Q: The target is the large ribosomal RNA subunit accumulation protein YceD from Clostridiaceae.

Target sequence: MKVNIREVIAGQKNKINIEAKEEIKDIGYFGDDVAFITPVTLKAEILKVDNEIFISGTVEGIVEFHCARCLKRFQREIKERVYAQFGTGRMDDEEMEDSYPVVDEMIDISEIIRNTLIASLPMKVVCDENCKGLCSVCGRDLNVEMCNCKIEEIDPRLAKLKDLLQQG

Starting minibinder sequence: QEEIEELREILEQMEEAADSGDLQQIKYLARQFRIAFRFIRAKMRADGDEDEEEEEELEELYERMQKLFREAMANQ

The predicted pose of the binder on its target:
């Protein structure tokens, strides 16, 4: 989705308000285990301040994850503050690195939304901090049942250390 | 003032990300901080509403952000 900001660039308005909705099907690397239940919404102001152009706003949506430990599906609301700056001819190197491009007086809101989401969503998410996960032997959900699977040693690294000390 | 509080919130999030070692999150938050800082400073100057105490607080927060960022990157 692209937004024309000519009125802000030309100084006819110092501020415009936008609300953009984007249906996210694929966030690339991060998004293969992530499904958006609703379109993601950006509510923001585009401001010209002292010849600089900024977005200040919030990105919101509902996302379905698979728990990294037990693989169950669960939902989380995301709500992320976003600040973005747009390139002009009066920027130092750091500002240019931080800025989004303006092309034909247009800005790409979709790029801002995607970059915010990619940076804010974790690669692995658990349904609960205390999630016990699945048994590595039988695959049972240890949050709701127990299994009789046994691990011959508590920690393979300790098993290796014992071998070294004993063989000496 | 609300805007300065948002800088404090970003910095708190950076501290949490540093504790967990999430370097990608630290880089993102540092960028958000820099842009928010520039926005707030530009707005204060444009409104003619500059306050030495707020300016000093902004600079202090920026220095804290930079220190945190450098320390996190040095632990690579």
């Amino acid at each position: 989705m692209k937004v024309n900001i000519r009125e802000v660039i030309a100084g006819q308005k110092n501020k415009i308000n936008i609300e953009a909705k984007e249906e996210i099907k694929d966030i690339g690397y991060f998004g293969d285990d992530v499904a958006f239940i609703t379109p993601v919404t950006l509510k923001a102001e585009i401001l010209k301040v002292d010849n600089e152009i900024f977005i200040s706003g919030t990105v919101e949506g509902i996302v379905e994850f698979h728990c990294a430990r037990c693989l169950k599906r669960f939902q989380r609301e995301i709500k992320e503050r976003v600040y973005a700056q747009f390139g002009t001819g009066r920027m130092d190197d750091e500002e240019m690195e931080d800025s989004y491009p303006v092309v034909d007086e247009m800005i790409d809101i979709s790029e801002i939304i995607r970059n915010t989401l990619i940076a804010s969503l974790p690669m692995k998410v658990v349904c609960d901090e205390n999630c016990k996960g699945l048994c590595s032997v039988c695959g049972r959900d240890l949050n709701v049942e127990m299994c009789n699977c046994k691990i011959e040693e508590i920690d393979p690294r300790l098993a290796k250390l014992k071998d070294l000390l004993q063989q000496g | 003032q609300e805007e300065i509080e948002e800088l404090r919130e970003i910095l708190e999030q950076m501290e949490e990300a540093a504790d967990s070692g999430d370097l990608q999150q630290i880089k993102y938050l540092a960028r958000q901080f820099r842009i928010a800082f520039r926005f707030i400073r530009a707005k204060m100057r444009a409104d003619g509403d500059e306050d030495e105490e707020e300016e000093e607080e902004l600079e202090e927060l920026y220095e804290r952000m930079q220190k945190l960022f450098r320390e996190a990157m040095a632990n690579q």

The structures here are modelled, and each verdict on binding is likewise a computed estimate, drawn from how a structure prediction model rated the interface, not a measurement.

Take p.Arg38Ser first. Arg38, on the binder's helix 2, forms salt bridges with the target's Glu94, Glu95 and Asp98, hydrogen-bonds to its Gln85 and lies against its Phe54. Is the variant predicted to bind the target less well than the starting design, which is the first template?

A: Yes, much weaker predicted binding, so the template is unchanged. Ser38 has no lasting contact with the target, and the binder's Arg34 loses its salt bridge with Asp98. The likely reason is charge: serine is short and neutral, and cannot answer three target acids.

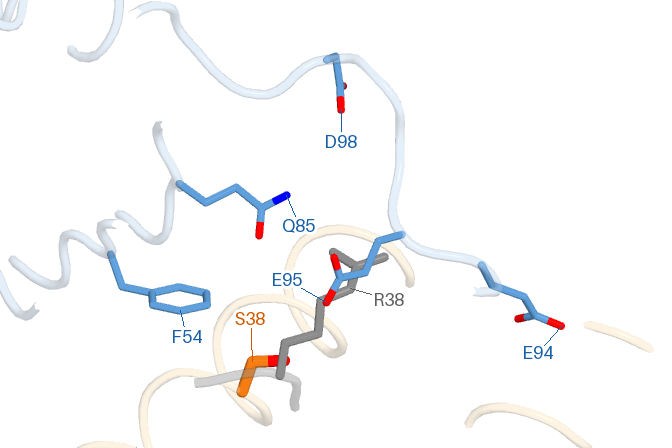
The p.Arg38Ser edit near target residues Phe54, Gln85, Glu94, Glu95 and Asp98, with the old side chain gray, the new one orange and the target blue. In every panel, a dashed line is a polar contact in that particular model; the text counts only contacts that most of the models share.

Q: Next is p.Glu6Lys/p.Arg31Glu/p.Ala36Thr. On helix 1, Glu6 pairs with the target's Arg81 and hydrogen-bonds to Tyr83. On helix 2, Arg31 touches Asp98 and hydrogen-bonds to its backbone, while Ala36 rests on Tyr83. Up, down or flat for predicted binding?

A: Down, and by a large margin; the template stays. The model doesn't place the three new side chains reliably, so their contacts can't be read. Two of the edits reverse a charge, which would set Lys6 near the target's Arg81 and Glu31 near its Asp98. Repulsion is a plausible cause, though the edits can't be separated.

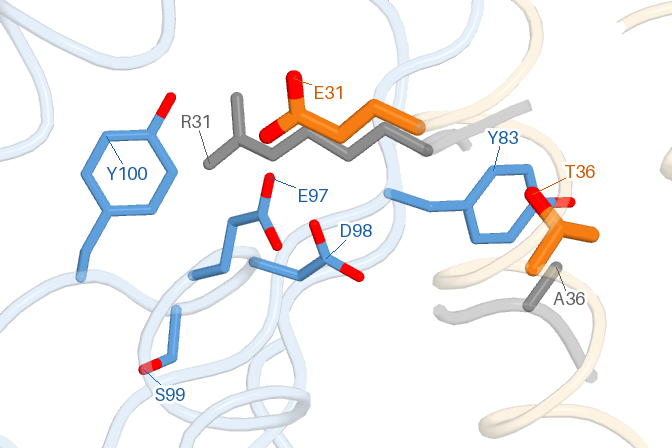
The p.Arg31Glu and p.Ala36Thr edits, with target residues Tyr83, Glu97, Asp98, Ser99 and Tyr100.

Q: The variant p.Glu6Arg/p.Arg31His/p.Arg34Leu also alters Glu6 and Arg31, with the contacts just described. Its third site, Arg34 on helix 2, lies along the target's Glu94 and forms salt bridges with Glu94 and Asp98. Does it weaken or strengthen the predicted association?

A: It weakens it greatly, and nothing is carried forward. Arg6 now sits against the target's Arg81, a like charge. His31 keeps a hydrogen bond to Asp98, but Leu34 finds no stable partner. Elsewhere, the binder's Arg38 gives up Glu94 and Asp98 for Glu52, and Ile35 leaves Phe54. Poorer charge matching may explain the predicted drop, with no single edit to blame.

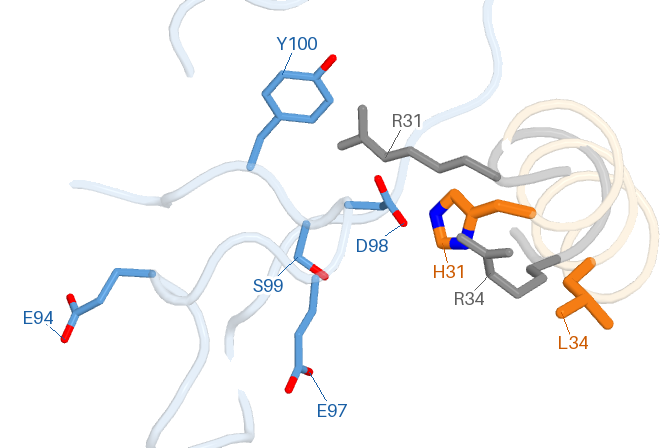
The p.Arg31His and p.Arg34Leu edits, with target residues Glu94, Glu97, Asp98, Ser99 and Tyr100.

Q: Now four helix 2 edits: p.Arg34Val/p.Phe39Tyr/p.Ala42Glu/p.Arg45Lys. Arg34 pairs with the target's Glu94 and Asp98, Phe39 sits among Leu47, Val49 and Phe54, Ala42 touches Val49, and Arg45 pairs with Asp50. Is the predicted binding weaker than the template's?

A: Yes, the predicted binding is far weaker, and the template holds. None of the new side chains has a trustworthy position. One possible factor is that valine at 34 has no charge to offer the target's acids, but the four edits can't be told apart.

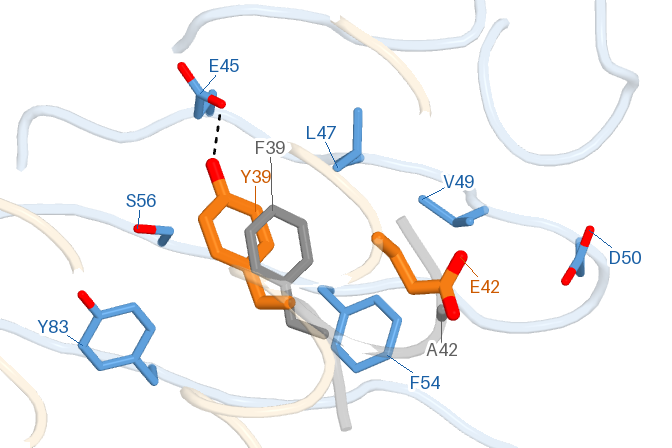
The p.Phe39Tyr and p.Ala42Glu edits, with target residues Glu45, Leu47, Val49, Asp50, Phe54, Ser56 and Tyr83.

Q: Consider p.Glu6Gln alone. The template's Glu6 has its salt bridge with the target's Arg81 and its hydrogen bond to Tyr83. Is predicted binding up, down or flat?

A: Flat: predicted binding is about the same, and the template keeps Glu6. Gln6 makes only slight contact with Arg81 and Tyr83. Glutamine is polar but uncharged, so the salt bridge here seems to add little to the prediction.

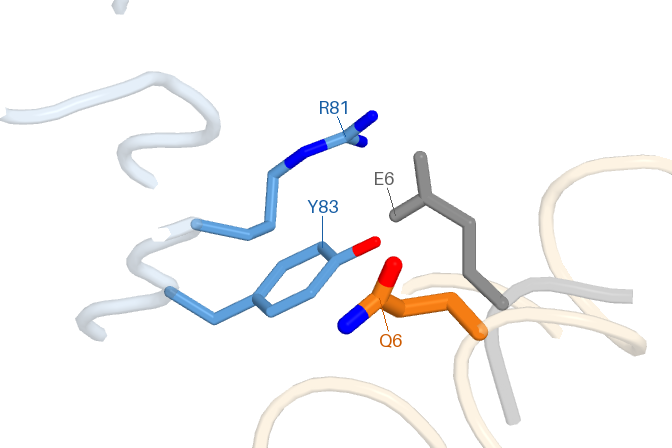
The p.Glu6Gln edit beside target residues Arg81 and Tyr83.

Q: With p.Ala42Ile, a small helix 2 residue touching the target's Val49 becomes a bulkier one. Does the variant weaken or strengthen the modelled association?

A: It weakens the modelled association, clearly though not drastically, so Ala42 stays. Ile42 gains contacts, reaching Val49, Asp50 and Glu52. Yet the binder's Gln32 loses its hydrogen bond to the backbone of Tyr83, and Arg38 trades Glu94 and Asp98 for Glu52. The added bulk probably disturbs better contacts nearby.

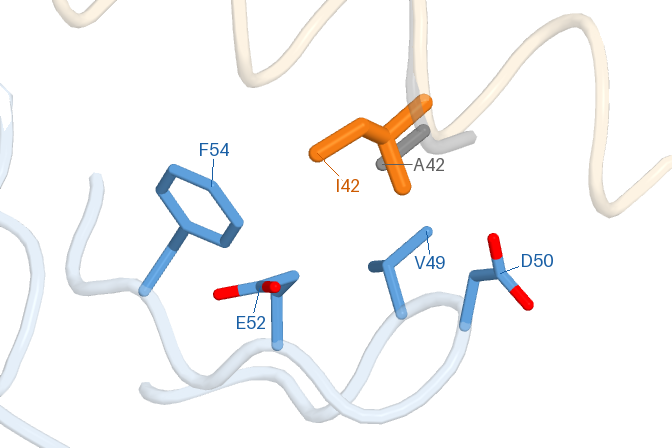
The p.Ala42Ile edit among target residues Val49, Asp50, Glu52 and Phe54.

Q: The variant p.Tyr28Glu/p.Arg38Ala/p.Arg45Lys changes three helix 2 positions. Tyr28 rests on the target's Ala119, Arg38 serves the Glu94, Glu95 and Asp98 cluster, and Arg45 pairs with Asp50. Is it predicted to bind less well than the template?

A: Yes, much less well by prediction; the template is kept. The new side chains are not positioned with confidence. Alanine at 38 removes the positive charge, in line with the large loss predicted for p.Arg38Ser alone, but the shares of the other two edits are unknown.

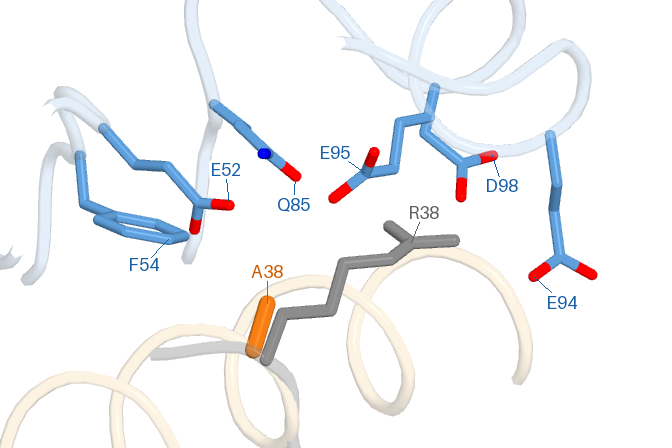
The p.Arg38Ala edit, with the variant laid onto the earlier design's pose, near target residues Glu52, Phe54, Gln85, Glu94, Glu95 and Asp98.

Q: Here is p.Phe39Leu on its own. Phe39, on helix 2, contacts the target's Leu47, Val49 and Phe54. How is predicted binding affected: up, down or flat?

A: Up, by prediction, and Leu39 enters the template. It touches Leu47, Phe54 and Tyr83, no longer Val49, and the binder's Arg38 loses its salt bridge with Glu95. The contact list doesn't show an obvious gain; perhaps a smaller greasy side chain simply fits this patch better.

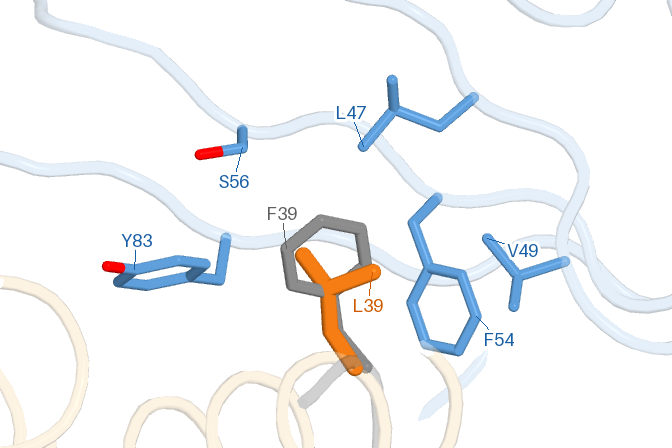
The p.Phe39Leu edit among target residues Leu47, Val49, Phe54, Ser56 and Tyr83.

Q: On that template comes p.Gln24Glu/p.Tyr28Trp/p.Arg31Leu, all on helix 2. Gln24 has no stable target contact, Tyr28 touches the target's Thr116 and Ala119, and Arg31 contacts Asp98 and hydrogen-bonds to its backbone. Does the variant weaken or strengthen the predicted association?

A: It strengthens it, according to the model, and all three edits are carried forward. Trp28 reaches Asn115 as well as Thr116 and Ala119, Leu31 still rests on Asp98, and Glu24 just grazes the target's Tyr29. Arg38 regains Glu95, while Ile35 leaves Asp98. Tryptophan's larger aromatic surface may help, but the edits aren't separated.

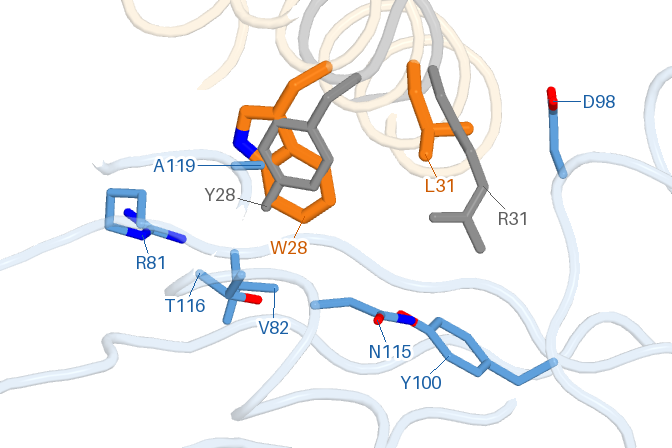
The p.Tyr28Trp and p.Arg31Leu edits, with target residues Arg81, Val82, Asp98, Tyr100, Asn115, Thr116 and Ala119.

Q: Then p.Lys43Met. Lys43, on helix 2, lies against the target's Val49. Is the predicted binding weaker than the template's?

A: No, the predicted binding is comparable, and Lys43 remains. Met43 covers the same Val49, although the binder's Arg38 loses its salt bridge with Glu95. The unchanged contact probably explains the similar result: both side chains are long enough to lie over valine.

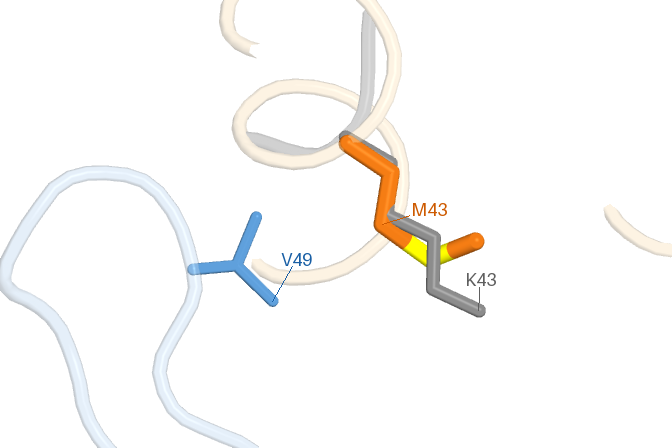
The p.Lys43Met edit beside target residue Val49.

Q: What of p.Leu39Phe/p.Lys43Gly/p.Ala46Val? On helix 2, Leu39 contacts the target's Leu47, Phe54 and Tyr83, Lys43 covers Val49, and Ala46 only brushes Val49. Is predicted binding up, down or flat?

A: Down, by a wide predicted margin, so none of it is kept. Phe39 touches Leu47, Phe54 and Ser56, Val46 meets Leu47, and Gly43 has only a faint contact there. Trp28 loses Asn115, and Arg38 loses its salt bridge with Glu94 and its contact with Glu95. Glycine tends to loosen a helix, which may contribute, but the edits arrive together.

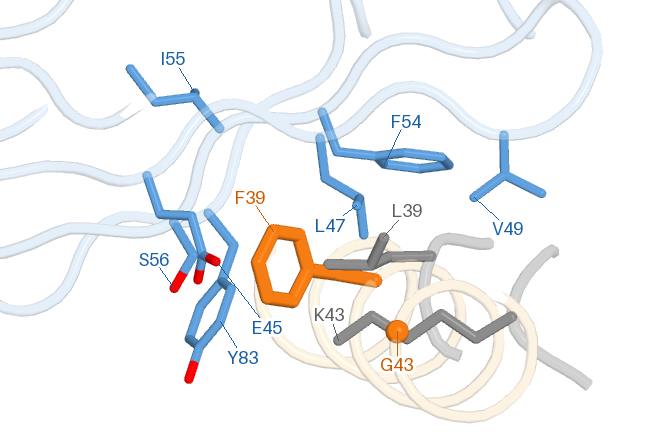
The p.Leu39Phe and p.Lys43Gly edits, with target residues Glu45, Leu47, Val49, Phe54, Ile55, Ser56 and Tyr83.

Q: Back on helix 1, p.Glu6Ile replaces the residue that pairs with the target's Arg81 and hydrogen-bonds to Tyr83. Does this weaken or strengthen the predicted association?

A: It does neither, by prediction, and the template keeps Glu6. Ile6 rests against Arg81 and Tyr83, and the binder's Glu9 now forms a salt bridge with Arg81. As with glutamine here, losing the charge at 6 seems to matter little to the prediction.

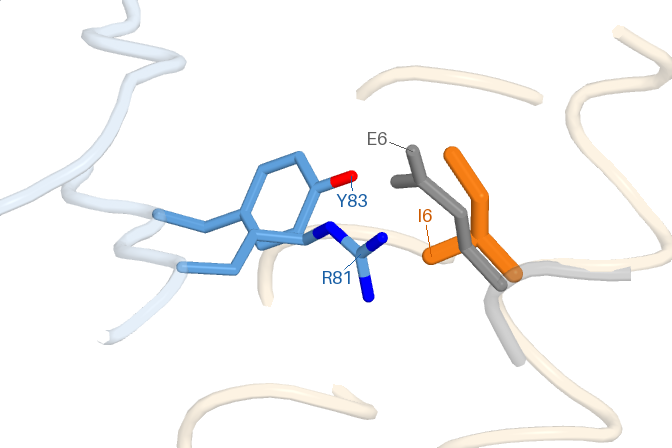
The p.Glu6Ile edit beside target residues Arg81 and Tyr83.

Q: Next, p.Asp22Asn/p.Trp28Tyr/p.Leu31Met/p.Ala36Leu. Asp22, in the loop before helix 2, has no stable target contact. On the helix, Trp28 touches the target's Asn115, Thr116 and Ala119, Leu31 touches Asp98, and Ala36 touches Tyr83. Is the variant predicted to bind less well than the template?

A: No, about equal binding is predicted, and the template is unchanged. Asn22 still touches nothing lasting, and Tyr28 keeps only Ala119. Met31 and Leu36 hold their predecessors' contacts, and Ile35 regains Asp98. Similar greasy character at 31 and 36 may keep the balance, though gains and losses could be cancelling out.

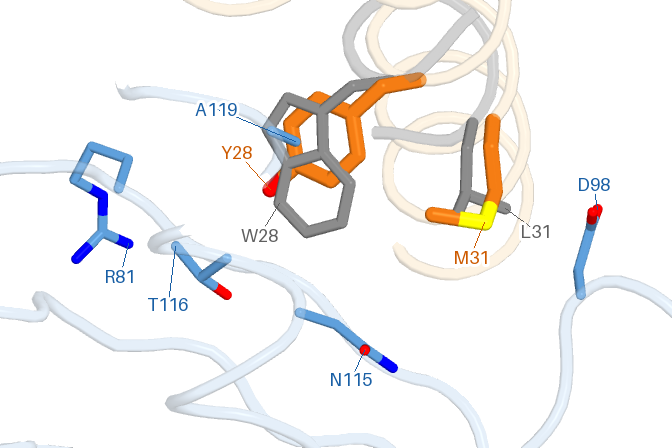
The p.Trp28Tyr and p.Leu31Met edits, with target residues Arg81, Asp98, Asn115, Thr116 and Ala119.

Q: Now p.Asp22Asn/p.Glu24Tyr/p.Gln25Arg/p.Leu31Met. Asp22 is without a stable contact, Glu24 grazes the target's Tyr29, Gln25 grazes Ala119 and Ser120, and Leu31 rests on Asp98. Is predicted binding up, down or flat?

A: Up, by prediction, and all four edits join the template. Tyr24 settles on Ile118 and Ala119, and Arg25 forms a salt bridge with Glu80 and hydrogen-bonds to the backbone of Ala119. Asn22 meets Met123, and Met31 stays on Asp98. Ile35 regains Asp98, while Arg38 loses its Glu95 salt bridge. The new contacts at 24 and 25 are a reasonable explanation, but no variant isolates them.

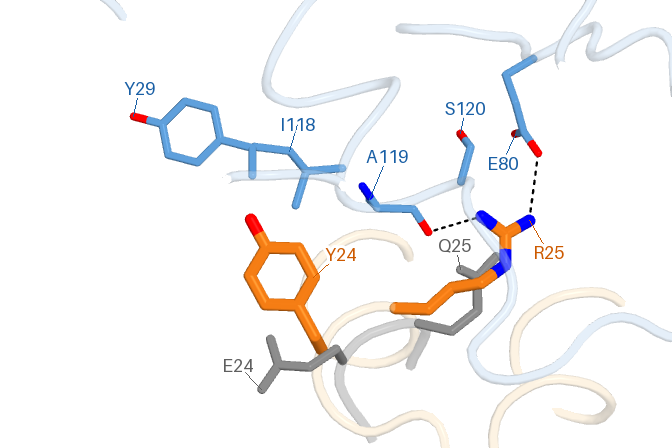
The p.Gln25Arg and p.Glu24Tyr edits, with target residues Tyr29, Glu80, Ile118, Ala119 and Ser120.

Q: Consider p.Arg34His/p.Leu39Ala/p.Arg45His, on helix 2. Arg34 pairs with the target's Glu94 and Asp98, Leu39 sits among Leu47, Phe54 and Tyr83, and Arg45 pairs with Asp50. Does the variant weaken or strengthen the predicted association?

A: It weakens it severely in the prediction, and the template stands. His34 and His45 hold no stable contacts, and Ala39 keeps only Phe54. Ile35 loses Gln85 and Asp98; Arg38 leaves Phe54 and picks up Glu52, and Ile10 gains Tyr83. Lost charge pairing and lost greasy surface both fit, in unknown proportion.

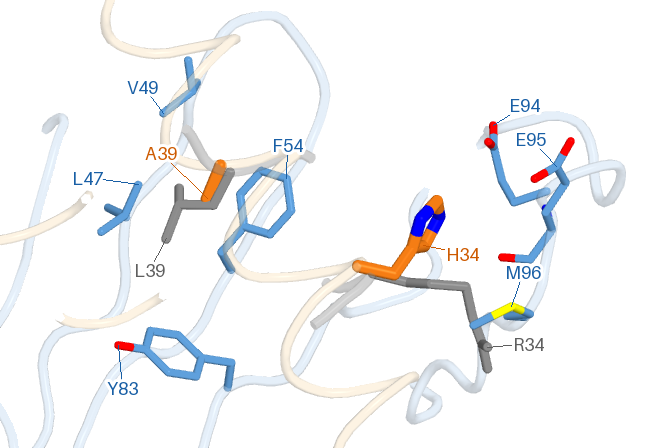
The p.Leu39Ala and p.Arg34His edits, with target residues Leu47, Val49, Phe54, Tyr83, Glu94, Glu95 and Met96.

Q: And p.Arg45Gly, which removes the helix 2 side chain paired with the target's Asp50? Is the predicted binding weaker than the template's?

A: Yes, the predicted binding is weaker, by a plain margin, and Arg45 is retained. Gly45 has no stable contact. Trp28 swaps Asn115 for Glu80, and Ile35 loses Gln85. Losing the positive charge opposite Asp50 is the simplest explanation.

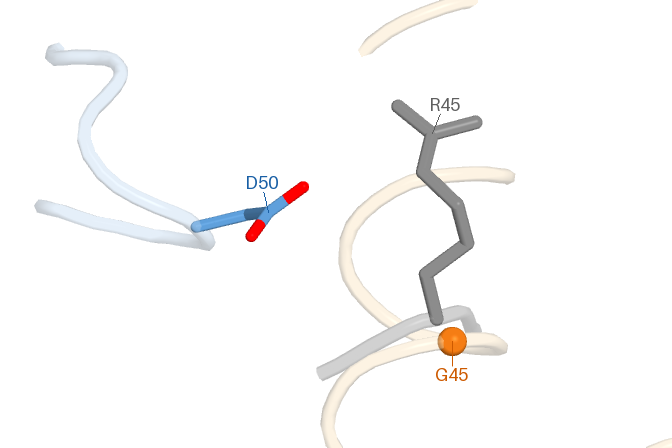
The p.Arg45Gly edit near target residue Asp50.

Q: Which design comes out best overall, and how does it differ from the start?

A: The template from p.Asp22Asn/p.Glu24Tyr/p.Gln25Arg/p.Leu31Met, predicted to bind far better than the starting design. Relative to that start it carries Asn22, Tyr24, Arg25, Trp28, Met31 and Leu39.

Best design: QEEIEELREILEQMEEAADSGNLYRIKWLAMQFRIAFRLIRAKMRADGDEDEEEEEELEELYERMQKLFREAMANQ

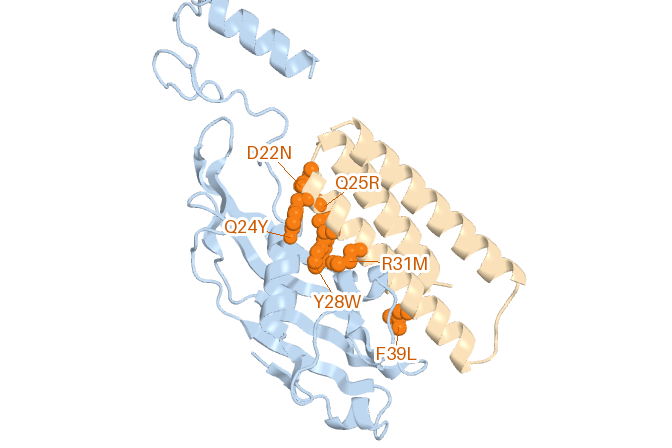
The whole final complex, with the target pale blue, the binder pale orange and the side chains that differ from the start shown as orange spheres.

Q: What does this target want from a binder?

A: The predictions favor a helix with arginines facing the target's acids. Arg38, opposite Glu94, Glu95 and Asp98, has the clearest support, since serine alone is predicted to cost a great deal. Arg45, opposite Asp50, is backed by the glycine variant. Arg34 looks important too, but its replacements were only tried alongside other edits.

Between these charges, position 39 favors a mid-sized greasy side chain: leucine is predicted to beat phenylalanine, while alanine and tyrosine appear only in losing combinations. Position 42 favors small alanine over isoleucine. Position 43 accepts lysine or methionine over Val49.

Toward the start of helix 2, Tyr24, Arg25, Trp28 and a greasy residue at 31 accompany the predicted gains, though their separate shares are unknown. Position 6 is tolerant: glutamate, glutamine and isoleucine are predicted to do about equally well.

What the predictions advise against is neutral residues in place of Arg38 or Arg45, and extra bulk at 42. More tentatively, avoid positive charge at 6 near Arg81, negative charge at 31 near Asp98, and glycine within helix 2.